# A nanobody against an archaeal Roadblock/LAMTOR2 domain

How can a binder grip a surface that is acidic in one place and greasy in another? On this archaeal Roadblock/LAMTOR2 domain-containing protein, a helix rich in carboxylates lies near aromatic and aliphatic side chains from strands and loops. Covering that site means replacing the water around its charges with suitable partners while fitting closely against its nonpolar parts.

Target sequence: MNDQAVQMLEKILDINENIYGVALIDGKGKVLAQTGNWDIRKDAPGVLATWNANQGSVSILGIRYIVVENIPERLIATNPTGKGHVIALTAGPAKLVVYINPAIGPTQVLNDVYMSALRLAKVL

Starting nanobody sequence: QVQLQESGGGLVQAGGSLRLSCAASGSTSGITRMGWYRQAPGKQRELVAAISSSGYTSYANSVKGRFTISRDNAANTVYLQMNSLKPEDTAVYYCNVKVGDNGPPFENYWGQGTQVTVSS

All structures and binding outcomes here come from computation, and none has been measured. Residues are numbered sequentially along each chain, with no antibody numbering scheme. Every change is in the nanobody, and each mutant is compared with its parent, the best design so far.

## CDR3 and the helix-facing residues

The nanobody's Asp101 grazes target Gly36 and Asn37, while Pro104 rests on target Trp38, Ile63 and Tyr99. Does the binder bind better with D101S/P104F?

No, it is predicted to bind worse, and no reliable binding arrangement emerges. Phenylalanine may fit poorly where the compact proline sits, but the paired changes cannot be separated.

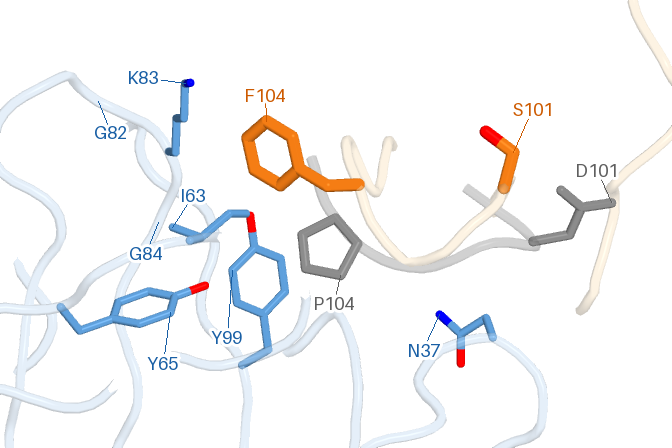
D101S/P104F near target Asn37, Ile63 and Tyr99, with old side chains in gray, new ones in orange and target residues in blue. In every panel, a dashed line is a polar contact in that particular model; the discussion ignores those that don't recur across predictions.

Arg33 in CDR1 forms salt bridges with target Glu10 and Asp14 and lies against Leu13. Following R33N, how does the binder compare with the parent?

It is predicted to bind far worse, with no dependable placement on the target. Asparagine is short and neutral, so it presumably cannot replace arginine between the carboxylates.

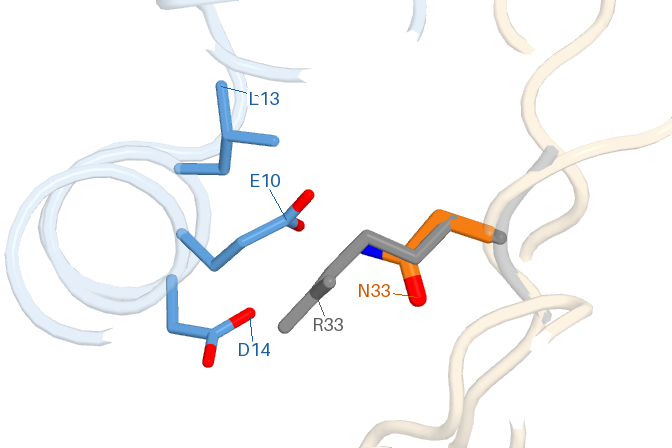
R33N beside target Glu10, Leu13 and Asp14.

What happens to binding when R33V puts valine in place of that same salt-bridging arginine?

It likely drops sharply, and the complex is again uncertain. A nonpolar residue fares as poorly as a polar one, suggesting that charge and reach matter here.

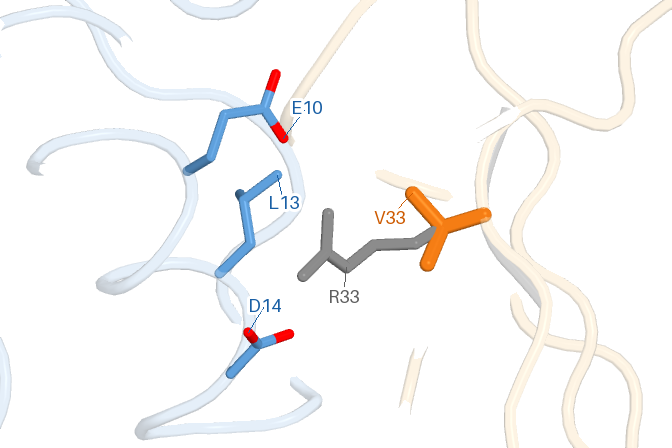
R33V beside target Glu10, Leu13 and Asp14.

D101H/P104F again replaces the lightly touching aspartate and the proline on the target's hydrophobic patch. Where does it land relative to the parent?

Its predicted binding falls below the parent's, without a clear binding arrangement. Suspicion falls on the shared P104F, though that change is never tested alone.

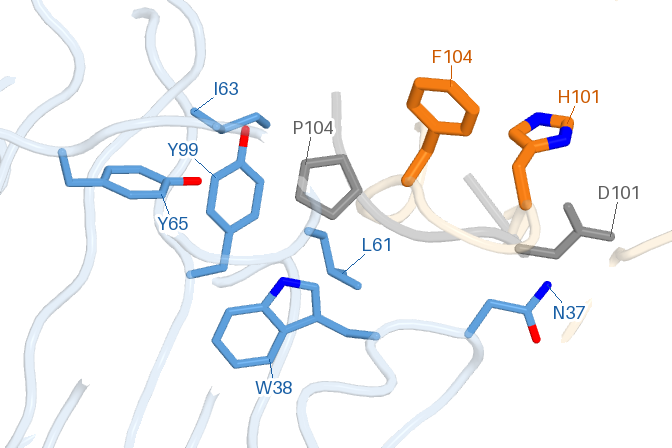
D101H/P104F near target Asn37, Trp38, Ile63 and Tyr99.

Tyr56 in CDR2 leans on target Gln7 and Glu10, and Phe106 in CDR3 nestles among target Tyr20, Asn37, Trp38 and Tyr99. Does Y56N/F106E gain affinity?

No, predicted affinity falls steeply, and the nanobody finds no convincing position. Burying a carboxylate among aromatic rings is probably costly, although Y56N may contribute.

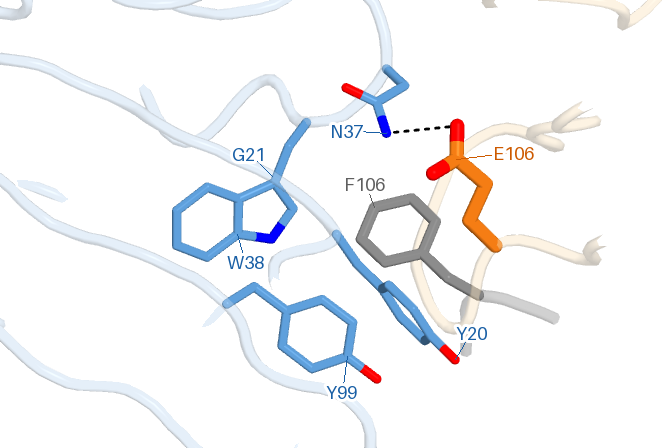
F106E among target Tyr20, Asn37, Trp38 and Tyr99.

R33N/Y56S replaces both the salt-bridging arginine and the tyrosine on the target's helix. Does the binder bind better?

No, it is expected to bind far worse, and its placement is unresolved. R33N alone does similar damage, so this says little about Ser56.

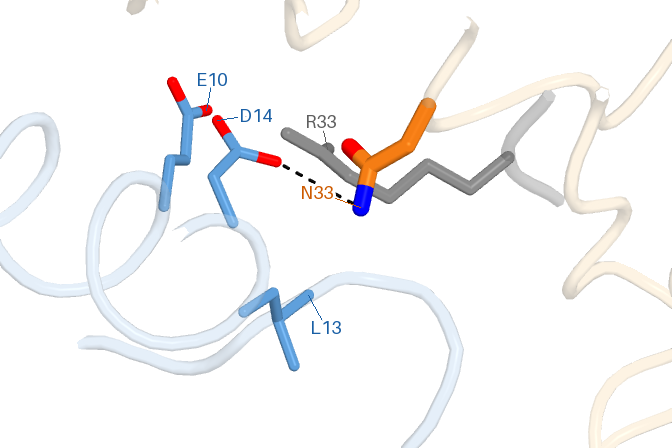
R33N near target Glu10, Leu13 and Asp14.

## The edges of the interface

The nanobody's Pro105 only brushes target Ile63 and Tyr99. Following P105L, how does it compare with the parent?

It is predicted to bind worse, with no trustworthy model of the complex. Such light contacts explain little, but proline's ring may help hold CDR3 in shape.

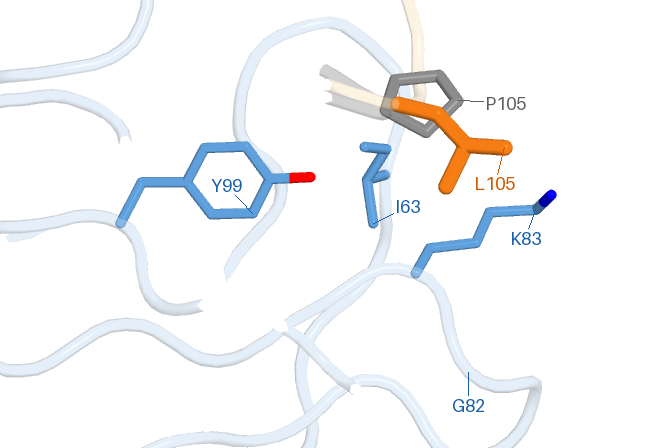
P105L near target Ile63, Lys83 and Tyr99.

Y56A alone removes the ring that lies against target Gln7 and Glu10. What happens to binding?

It likely stays put, and the parent is kept. Ala56 just skims Glu10, and the nanobody's Tyr37 loses contact with target Glu17. The ring appears dispensable in this parent.

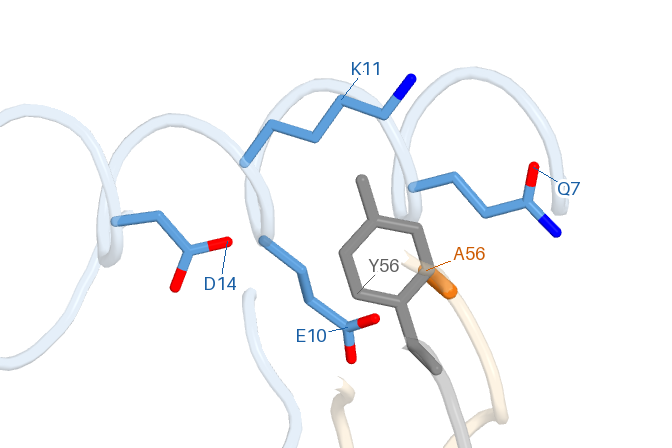
Y56A near target Gln7 and Glu10.

D101R reverses the charge of the residue grazing target Gly36 and Asn37. Where does this mutant land?

It is on par in predicted binding and is not adopted. Arg101 touches the same residues just as lightly, suggesting that charge matters little here. Elsewhere, the nanobody's Arg33 gains a hydrogen bond to the backbone of target Glu10, while its Tyr37 leaves target Glu17.

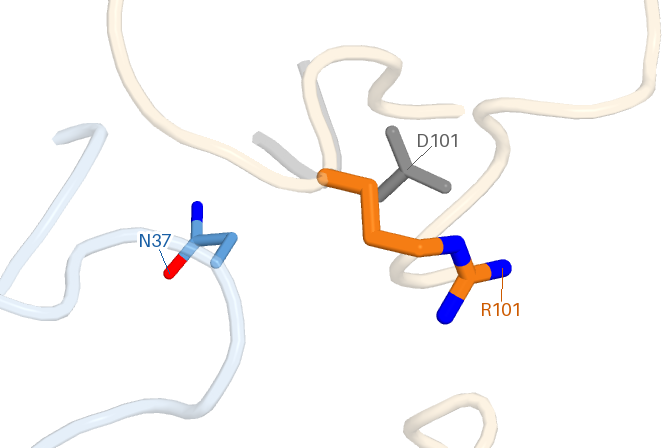
D101R beside target Asn37.

Ser54 in CDR2 has no lasting contact with the target, whereas Asn108 in CDR3 touches and hydrogen-bonds to target Tyr20. Does S54E/N108S gain affinity?

Yes, predicted affinity improves, and this mutant becomes the parent. Ser108 still touches Tyr20 but loses the hydrogen bond, and Glu54 sits near the like charge of target Glu10. These contacts do not explain the gain, and neither change can be credited alone.

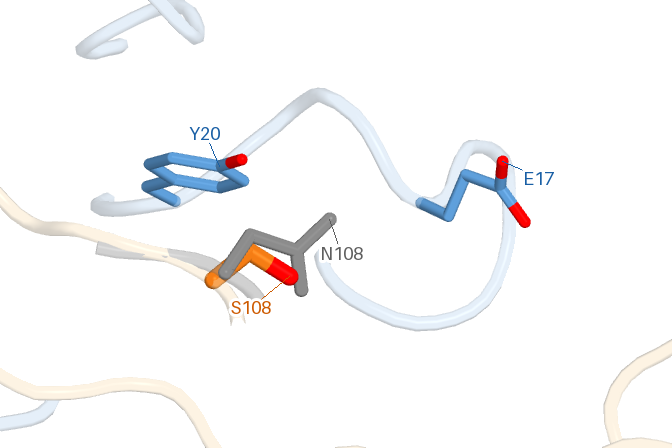
N108S near target Glu17 and Tyr20.

In this parent, Tyr56 hydrogen-bonds to target Asp3 and lies along Asp3, Val6 and Glu10, while Ser108 touches target Tyr20. Does the binder bind better with Y56E/S108R?

No, it is predicted to bind far worse, with no settled arrangement. Glu56 could be repelled by the acidic helix, Arg108 could crowd Tyr20, or both.

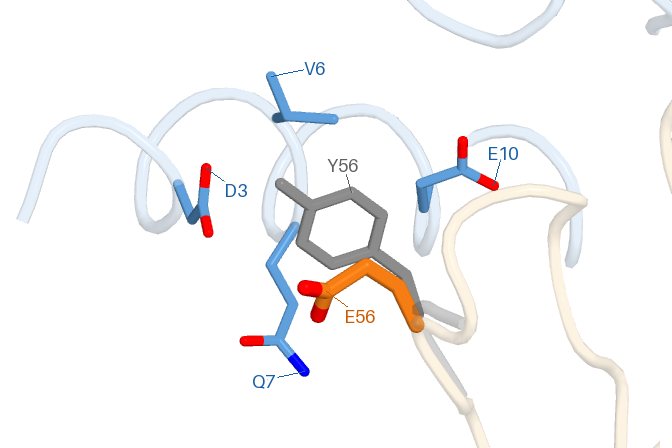
Y56E near target Asp3, Val6, Gln7 and Glu10.

## Around the target's loops and aromatic patch

The nanobody's Gly103 makes only faint contact with target Asn37. Following G103H, how does it compare with the parent?

It is predicted to bind better and becomes the new parent. His103 itself makes no persistent contact, but its neighbor Asn102 now hydrogen-bonds to the backbone of target Gly36, Asn37 and Trp38. Meanwhile, Pro104 leaves target Trp38 and Phe106 leaves target Asn37. Replacing the flexible glycine probably favors a loop shape that presents Asn102 to the target.

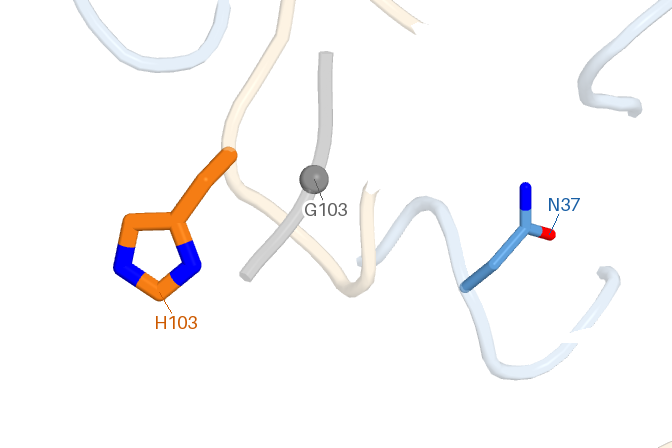
G103H beside target Asn37.

Pro104 now sits against target Leu61, Ile63 and Tyr99. What happens to binding with P104A?

It likely falls a long way, and no reliable complex is found. Together with the phenylalanine mutants, this suggests that proline supplies both a close fit and a useful backbone constraint.

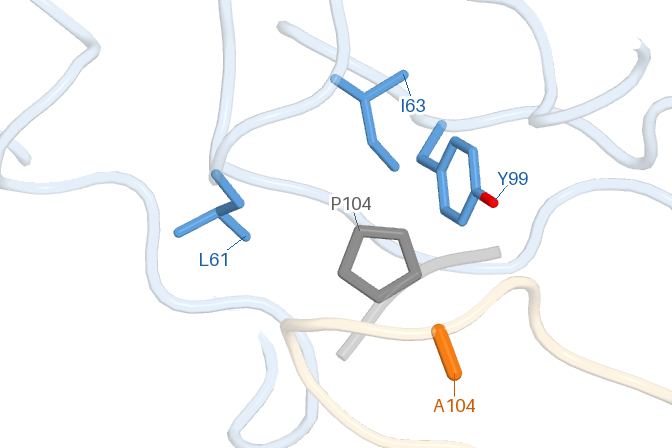
P104A near target Leu61, Ile63 and Tyr99.

The adjacent Pro105 now rests on target Lys83. Where does P105R land relative to the parent?

It lands far below in predicted binding, its placement uncertain. Arginine may repel the lysine, but neutral leucine also lost ground earlier, so loss of proline's rigidity is a plausible common cause.

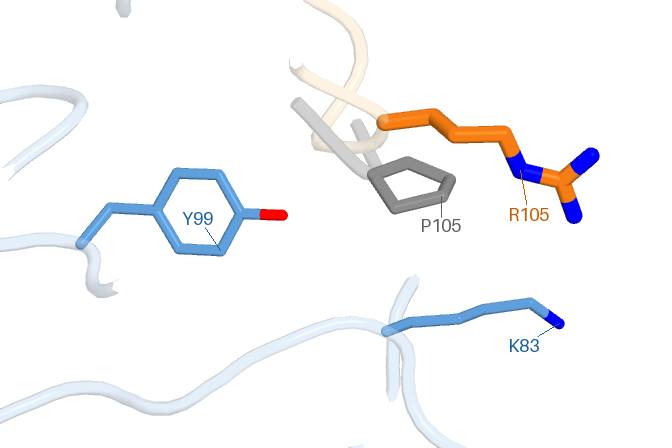
P105R near target Lys83 and Tyr99.

Thr32 in CDR1 lies against target Asn37. Is T32Y a gain-of-affinity change?

Yes, predicted affinity improves greatly, and the mutant becomes the parent. Tyr32 keeps the Asn37 contact and adds a hydrogen bond to the backbone of target Tyr20. Its longer side chain apparently reaches a partner that threonine cannot.

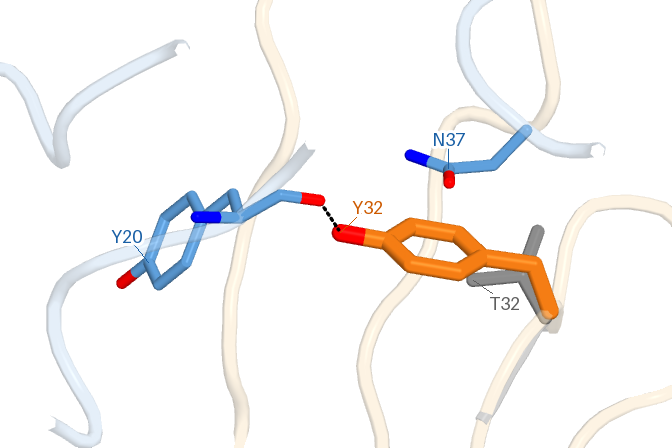
T32Y near target Tyr20 and Asn37.

The nanobody's Phe106 nestles against target Tyr20, Trp38 and Tyr99, and its backbone hydrogen-bonds to Tyr99. Does the binder bind better with F106L?

No, it is predicted to bind worse. The nanobody shifts, leaving Leu106 against target Leu13 and Tyr20. Its Tyr32 trades the bond to Tyr20 for bonds to target Glu10 and the Gly36 backbone, while its Tyr37 and Arg45 lose target Glu17. Hydrophobicity alone seems insufficient, and the flat ring may set the nanobody's position.

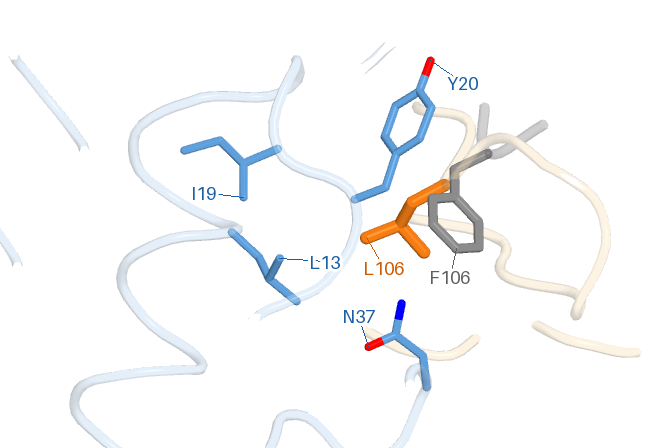
F106L near target Leu13, Ile19, Tyr20 and Asn37.

## What this target wants

The best design carries T32Y/S54E/G103H/N108S. It is predicted to bind far better than the starting nanobody, with a confidently modelled interface.

Final sequence: QVQLQESGGGLVQAGGSLRLSCAASGSTSGIYRMGWYRQAPGKQRELVAAISSEGYTSYANSVKGRFTISRDNAANTVYLQMNSLKPEDTAVYYCNVKVGDNHPPFESYWGQGTQVTVSS

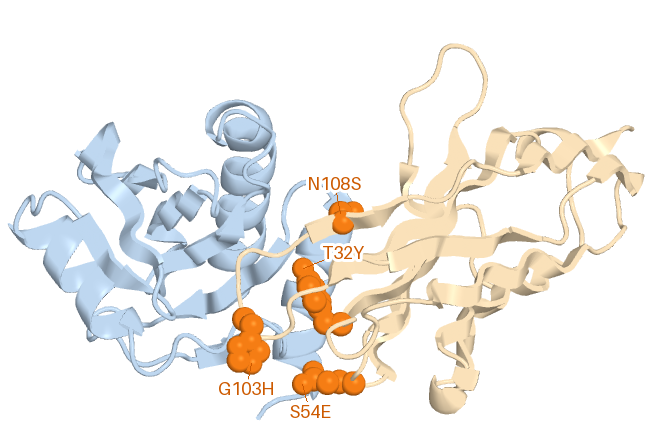
The final complex, with the target pale blue, the nanobody pale orange and side chains that differ from the start as orange spheres.

At the acidic helix, the predictions favor a long, positive side chain, Arg33, pairing with target Glu10 and Asp14. Framework Arg45 similarly meets target Glu17, though it is never varied. At the hydrophobic patch, they favor aromatic Phe106 against target Tyr20, Trp38 and Tyr99, with prolines at 104 and 105.

They also favor hydrogen bonds to the target's backbone, made by Tyr32 and by Asn102, which His103 appears to position. Glu54 and Ser108 are supported only as a pair. The nanobody's positions 56 and 101 each tolerate a single change in the starting design.

The predictions argue against short, neutral residues at 33, replacing either proline, or giving up the ring at 106. Adding acid at 56 or 106 also looks risky, although both are tested only alongside another change.